Interviewer: The target is an antibiotic biosynthesis monooxygenase from Micrococcales: MSVTAIATLTFKPECLEEAQEAVGRTLKFTRTFDGCLGVDVLIDRVDETRWLLVESWESAEHNAAYLSYRSSQGVKSELAPFLAGPPSVAKYDLSHV

The starting antibody Fv, numbered sequentially along each chain, is: VH: EVQLQESGPSLVKPSQTLSLTCSVTGDSVTRGYWSWIRKFPGNKLEYMGYIDYGGNTYYHPSLKSRISITRDTSKNQHYLQLSSVTTEDTATYYCANRGYRYWGEGTLVTVSA VL: DIVLTQSPATLSVTPGDSVSLSCRASQSLVFLVHWYQQKSHESPRLLIKYAKKLESGIPSRFSGSGSGTDFTLSINSVETEDFGMYFCQQGIQKDRTFGGGTKLEIK

The two are predicted to dock like this:
């Protein structure tokens, strides 16, 4: 069953240009990872520091393997210097309602 | 129980299009991922690509100009087409699903003049 | 491109022997490798996911180990039904590259 992971990121306002570049590099890797169906980047129309990364995954297992891979590769996220606070991630099943 | 079965011609001439069918029972082709893999003489395996539940495809870059994977949801089948074949495309072709748990029996396709 | 090199190409053993099959990757897979068995005239069968996770229905004599670029499939006390081909596969990128295989055969 496919799964959608939505990450909410809030960036420091003075770091938006750097954040955009870092997100671009990060997602280039994510989009080629086995089981990734795609990632949409949404920027809040009112607060440009608030971003959503909407990740579609083939299964919860593929998403978990990706997260484990990321954790094993690095101590620090490339995005961490630019975040105003900790990111949040929520997971969803697709509904056909 | 999910079962997959390949069918199609066992002999194809060079420059023709190889066309194979995978018939699925026990699950719907509108769920998950449906893949094609081939095994060359000499036991080398190659992952060819997939079609997902929404009809989106991924193709191995080495095949991208020649491969097409499609489906017919009313027949619960998915299809492989490989154009402009050469003798190097002689292989046993398998269909498989979801994390490689279910595989078809495979069908040998020989490309020969 | 990720290249997986399996060794040895052929391994001749007597039933009851314990064996190890090697898979070496051209770049780190961390733990993202899968192992398959293919007996004569059969389709491949998934044995192990993510280096160490034994698939349901696979005998406990099979195990996986390793990380980074070096991975091992171990069979404790080979049985006659275990003879055949063994393949590793990378699970990091969508092209899902396979190794060249190791043939396990009776001595």
């Amino acid at each position: 069953m496919s799964v959608t992971a939505i990450a909410t990121l809030t960036f420091k306002p003075e770091c938006l240009e750097e954040a955009q570049e870092a997100v671009g590099r990060t997602l280039k890797f994510t989009r080629t990872f086995d089981g990734c169906l795609g990632v949409d980047v949404l920027i809040d129309r009112v607060d440009e520091t608030r971003w959503l990364l909407v990740e579609s995954w083939e299964s919860a297992e593929h998403n978990a393997a990706y997260l484990s891979y990321r954790s094993s590769q690095g101590v620090k996220s490339e995005l961490a210097p630019f975040l105003a606070g900790p990111p949040s991630v929520a997971k969803y099943d697709l509904s056909h309602v | 129980e999910v079962q997959l079965q390949e069918s199609g011609p066992s002999l194809v001439k060079p420059s023709q299009t190889l066309s194979l069918t995978c018939s699925v029972t026990g699950d719907s082709v509108t769920r998950g991922y449906w893949s094609w893999i081939r095994k060359f003489p000499g036991n080398k395996l190659e992952y060819m690509g997939y079609i997902d539940y929404g009809g989106n495809t991924y193709y191995h870059p080495s095949l991208k100009s020649r491969i097409s994977i499609t489906r017919d949801t009313s027949k619960n089948q998915h299809y492989l087409q490989l154009s402009s074949v050469t003798t190097e495309d002689t292989a046993t072709y398998y269909c498989a699903n979801r994390g490689y748990r279910y595989w078809g029996e495979g069908t040998l396709v020989t490309v020969s003049a | 491109d990720i290249v997986l090199t399996q060794s040895p190409a052929t391994l001749s053993v007597t039933p009851g022997d314990s064996v190890s099959l090697s898979c070496r990757a051209s770049q780190s897979l961390v733990f993202l490798v899968h192992w398959y068995q293919q007996k004569s005239h059969e389709s491949p069968r998934l044995l192990i996911k993510y280096a160490k996770k034994l698939e349901s229905g696979i005998p406990s004599r099979f195990s996986g180990s390793g990380s980074g670029t070096d991975f091992t499939l171990s069979i404790n006390s080979v049985e006659t039904e275990d003879f055949g081909m063994y393949f590793c596969q990378q699970g990091i990128q969508k092209d899902r590259t396979f190794g060249g295989g190791t043939k396990l055969e009776i001595k």

Designer: Every structure, gain, loss and neutral effect here is a computational estimate, not a measurement.

Interviewer: Does the VL F31N mutant lose affinity for the target?

Designer: No, predicted affinity is preserved. In CDR-L1, phenylalanine rests against target S68, while asparagine finds no lasting partner. VL Y50 gains a hydrogen bond to target E61, which may compensate. Only improvements are carried forward, so the starting design remains the parent.

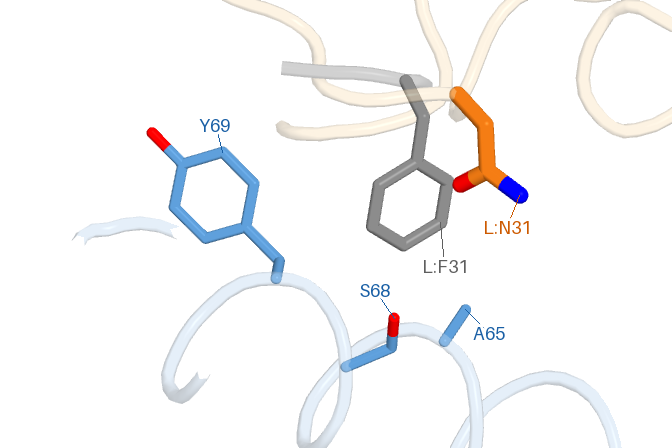
VL F31N, with the old side chain gray, the new one orange, and target A65, S68 and Y69 blue. In every panel, a dashed line is a polar contact in that particular model; the text follows the consensus of the predictions, so the two can differ.

Interviewer: Does VL F31P bind more tightly than the parent?

Designer: No, modelled binding is weaker, and no reliable pose emerges. Since asparagine gives up the target S68 contact harmlessly, proline's constraint on the loop backbone is the likelier problem.

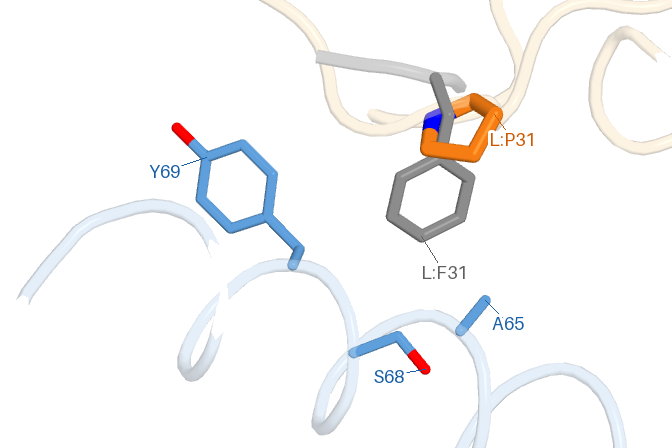
VL F31P overlaid on the parent's pose, near target A65, S68 and Y69.

Interviewer: If we make VH Y100R, do we lose affinity?

Designer: Yes, predicted affinity falls. This CDR-H3 tyrosine has no stable target contact to lose, and the mutant cannot be placed confidently, so contacts don't explain the decline.

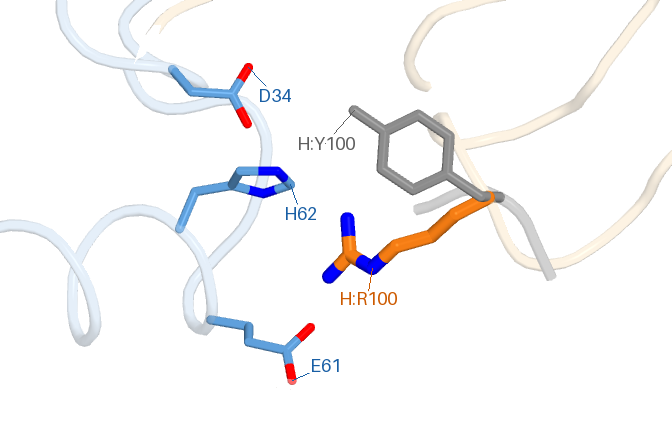
VH Y100R overlaid on the parent's pose, near target D34, E61 and H62.

Interviewer: Is binding lost with VL Y50I + VL I92M?

Designer: Yes, computed binding declines. In the parent, VL Y50 in CDR-L2 lies against target E61 and A65, while VL I92 in CDR-L3 meets target F33 and Y69. The mutant's pose is uncertain, and neither substitution can be blamed alone.

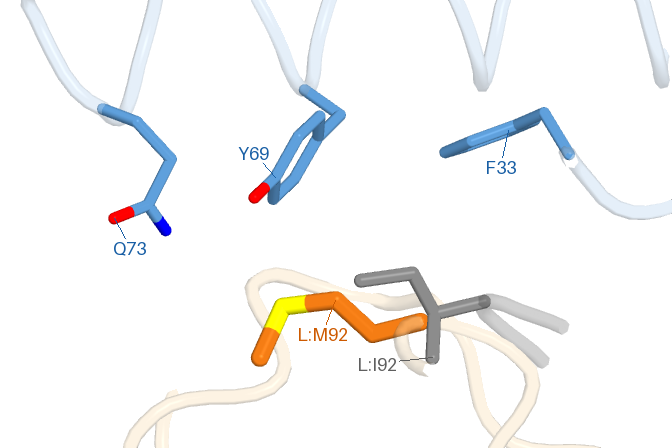
VL I92M with target F33, Y69 and Q73.

Interviewer: Does the VH G54R mutant lose affinity?

Designer: No, it is predicted to gain affinity. Glycine in CDR-H2 makes no steady contact, whereas arginine reaches out to hydrogen-bond with the backbone of target L37, a plausible source of the gain. VH Y53 loses its packing there, but VH R98 adds a salt bridge to target E58, and VL V30 meets target Q73. This becomes the parent.

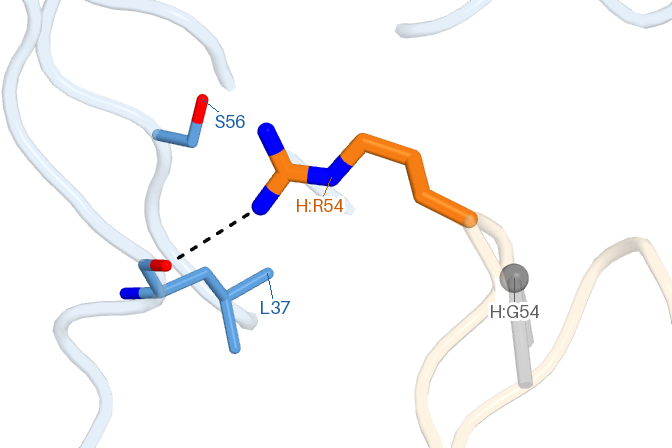
VH G54R with target L37 and S56.

Interviewer: Does VH R31K + VH Y33F bind more tightly than this parent?

Designer: No, predicted binding is essentially unchanged. In CDR-H1, lysine drops arginine's hydrogen bond to target H96, while phenylalanine keeps tyrosine's packing against target L37 and E58, suggesting the hydroxyl is dispensable. New hydrogen bonds elsewhere, to target S2 and E61, may offset any loss.

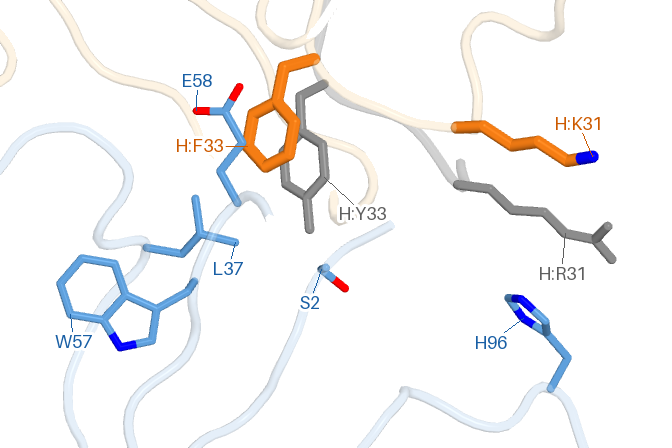
VH R31K + VH Y33F with target L37, E58 and H96.

Interviewer: If we make VH R31I, do we lose affinity?

Designer: No, modelled affinity is kept. Isoleucine trades the hydrogen bond to target H96 for packing against that same residue, apparently an even exchange.

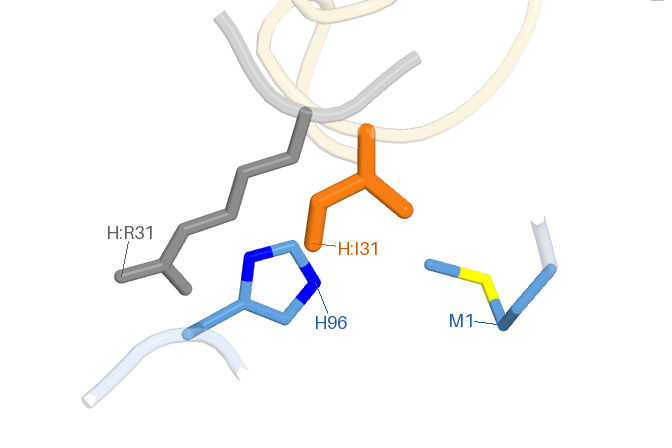
VH R31I with target M1 and H96.

Interviewer: Is binding lost with VL K94N?

Designer: Yes, predicted binding declines. This CDR-L3 lysine hydrogen-bonds to the backbone of target R31 and C36, and its own backbone pairs with that of target T32. Asparagine keeps only the packing against T32, probably because it lacks lysine's reach. The pose also shifts, bringing VH R54 near the like-charged target R31.

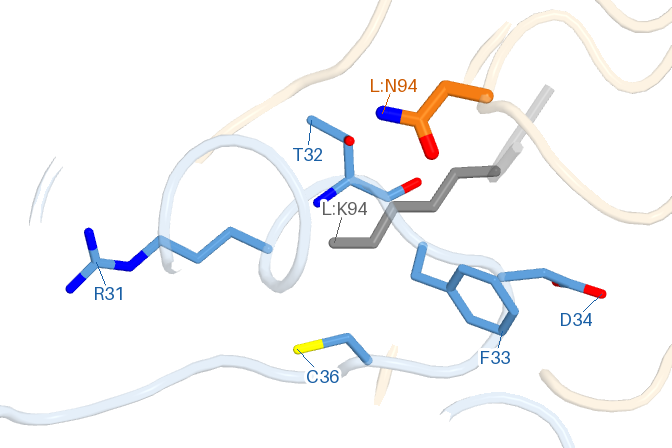
VL K94N with target R31, T32 and C36.

Interviewer: Does the VL I92L mutant lose affinity?

Designer: No, it gains computed affinity and becomes the parent. Both residues sit against target F33 and Y69 and share a backbone hydrogen bond with target D34. Leucine branches farther from the backbone and may fit those rings better, though its contacts alone don't show why. Nearby, VL F31 picks up target A65, and VL V30 leaves target Q73.

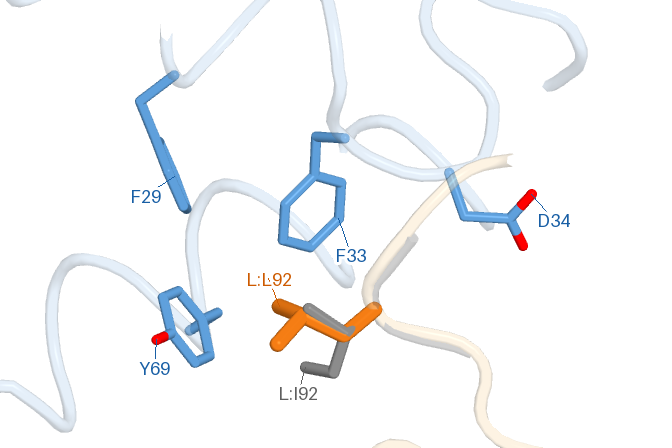
VL I92L with target F33, D34 and Y69.

Interviewer: Does VH Y53H + VL L32V bind more tightly than the parent?

Designer: No, predicted binding is far weaker, with no dependable pose. The parent's VH Y53 covers target S2, L37 and L94, and VL L32 touches target F33 and Y69. Smaller side chains may underfill either patch, but their effects can't be separated.

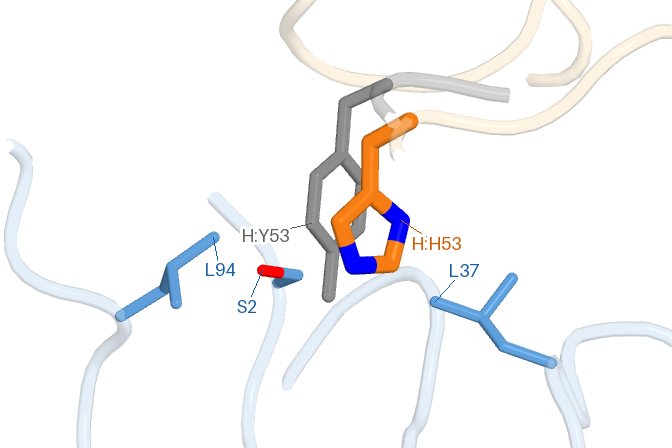
VH Y53H with target S2, L37 and L94.

Interviewer: If we make VL L29Q + VL L92R, do we lose affinity?

Designer: Yes, modelled affinity falls sharply, and the pose is unresolved. Arginine puts a charge where leucine meets target F33 and Y69, probably a poor match. VL L29 has no steady target contact but could support CDR-L1 from within, so glutamine may also contribute.

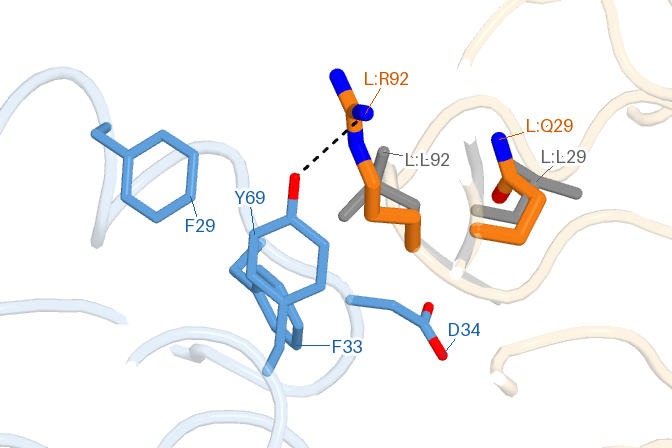
VL L29Q + VL L92R with target F33, D34 and Y69.

Interviewer: Is binding lost with VH Y53T + VH R54Q?

Designer: Yes, it is predicted to decline. Threonine loses tyrosine's packing against target S2, L37 and L94. Arginine only grazes target L37 and S56 in this parent, and glutamine merely brushes target L94. The missing ring is a plausible cause, though the pair doesn't isolate it.

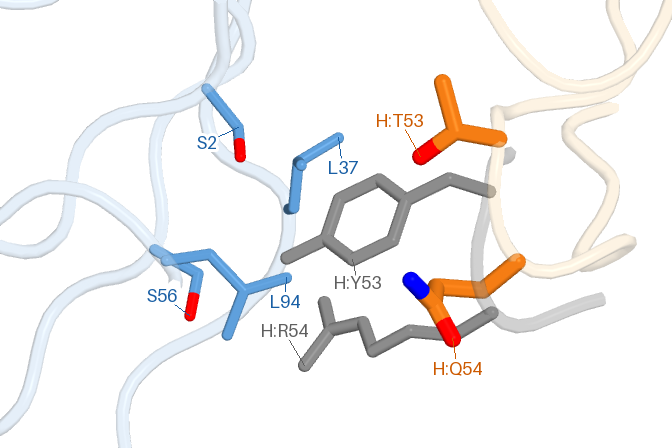
VH Y53T + VH R54Q with target S2, L37, S56 and L94.

Interviewer: Does the VH Y33V + VL V30A mutant lose affinity?

Designer: No, predicted affinity rises, and both substitutions join the parent. The smaller residues keep the old contacts, valine with target L37 and E58, alanine with target Y69. VH R31 regains its hydrogen bond to target H96, while VH R98 loses salt bridges to target D34 and E58. Less bulk may let the surfaces settle together, but neither substitution earns sole credit.

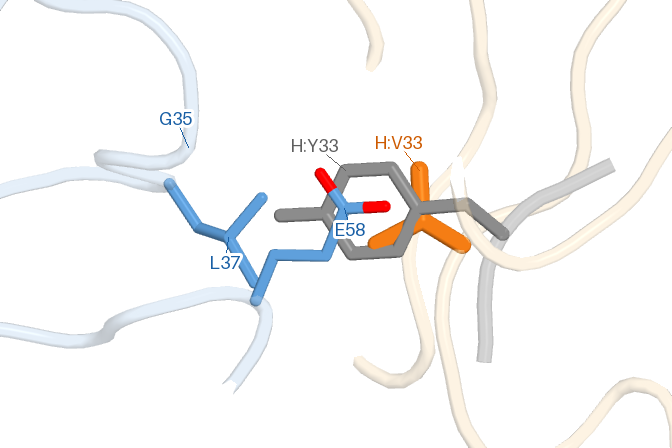
VH Y33V with target G35, L37 and E58.

Interviewer: Does VL K53T bind more tightly than this parent?

Designer: No, computed binding is about the same. Threonine gives up this CDR-L2 lysine's salt bridge to target E61 and adds no contact. VL K49 also pairs with E61, perhaps making a second positive charge redundant.

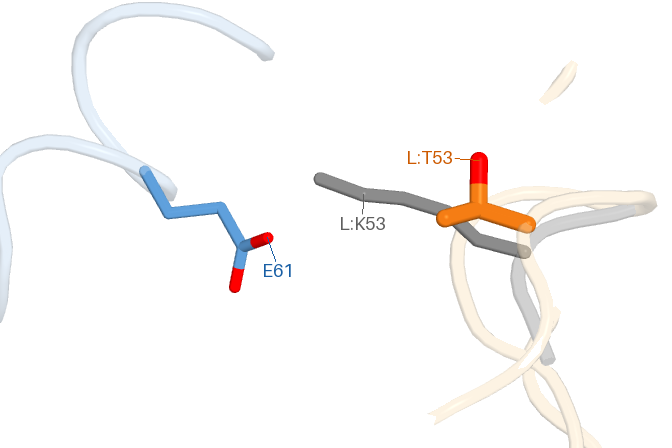
VL K53T with target E61.

Interviewer: If we make VH R98Y + VL L32K, do we lose affinity?

Designer: Yes, predicted affinity drops steeply, leaving no trustworthy pose. In the parent, VH R98 in CDR-H3 touches target M1, and VL L32 lies against target F33 and Y69. Burying lysine's charge beside those rings could be costly, although the VH substitution may matter too.

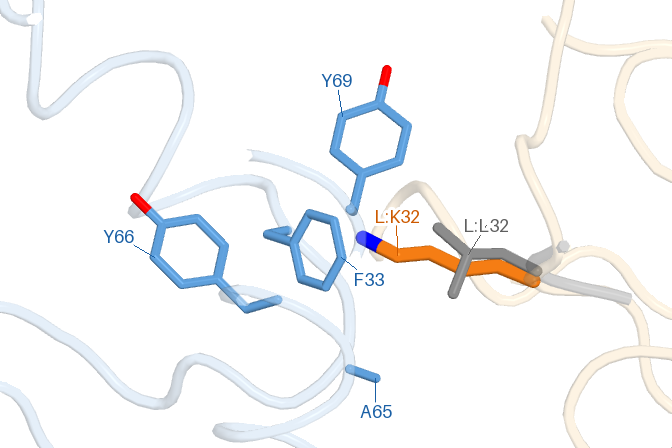
VL L32K overlaid on the parent's pose, near target F33, A65, Y66 and Y69.

Interviewer: Is binding lost with VL Y50S?

Designer: Yes, modelled binding declines. Tyrosine spans target E61 and A65, a helical turn apart, and serine appears too small to hold either. VL K49 also loses its packing against target E61, and VH R54 its hydrogen bond to target S56.

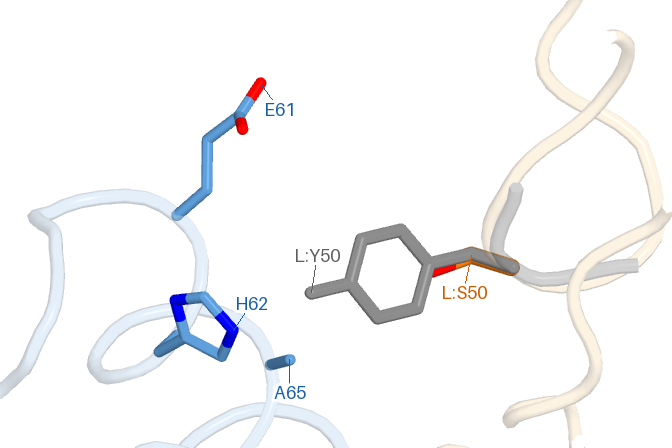
VL Y50S with target E61, H62 and A65.

Interviewer: Does the VH Y100S mutant lose affinity?

Designer: No, predicted affinity is preserved. Neither residue contacts the target steadily. The ring therefore seems unnecessary, suggesting that arginine's earlier penalty comes from its own charge or length.

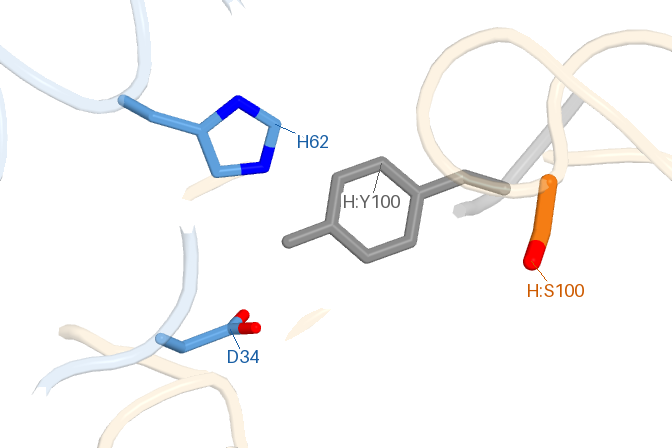
VH Y100S with target D34 and H62.

Interviewer: Which design is best overall?

Designer: The one carrying VH Y33V + VH G54R + VL V30A + VL I92L. Its interface is confidently modelled, and it is predicted to bind far better than the start: VH: EVQLQESGPSLVKPSQTLSLTCSVTGDSVTRGVWSWIRKFPGNKLEYMGYIDYRGNTYYHPSLKSRISITRDTSKNQHYLQLSSVTTEDTATYYCANRGYRYWGEGTLVTVSA VL: DIVLTQSPATLSVTPGDSVSLSCRASQSLAFLVHWYQQKSHESPRLLIKYAKKLESGIPSRFSGSGSGTDFTLSINSVETEDFGMYFCQQGLQKDRTFGGGTKLEIK

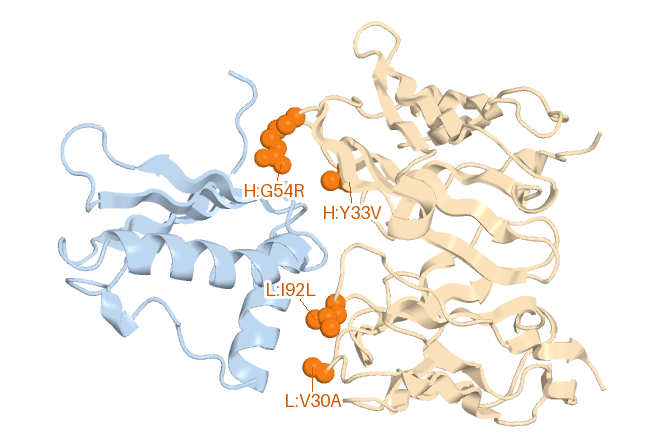
The final complex, with the target pale blue, the binder pale orange, and side chains that differ from the start as orange spheres.

Interviewer: What does this target want from a binder?

Designer: The predictions favor nonpolar packing against target F33 and Y69, with leucines at VL 32 and 92, and a broad tyrosine at VL 50 over target E61 and A65. They also favor long hydrogen-bond donors that reach the target's backbone: VL K94 for R31 and C36, and VH R54 for L37. Around target L37, they prefer keeping VH Y53, and valine suffices at VH 33 alongside alanine at VL 30. VL R96 forms salt bridges with target D34 and E58, as VL K49 does with target E61, though neither is tested by substitution.

VH 31 and VL 53 look tolerant. The predictions discourage proline at VL 31, arginine at VH 100, and shortening VL Y50 or VL K94. The largest predicted losses all involve shrinking or charging a leucine facing target F33 and Y69, so those changes look the most important to avoid, although each comes paired with another substitution.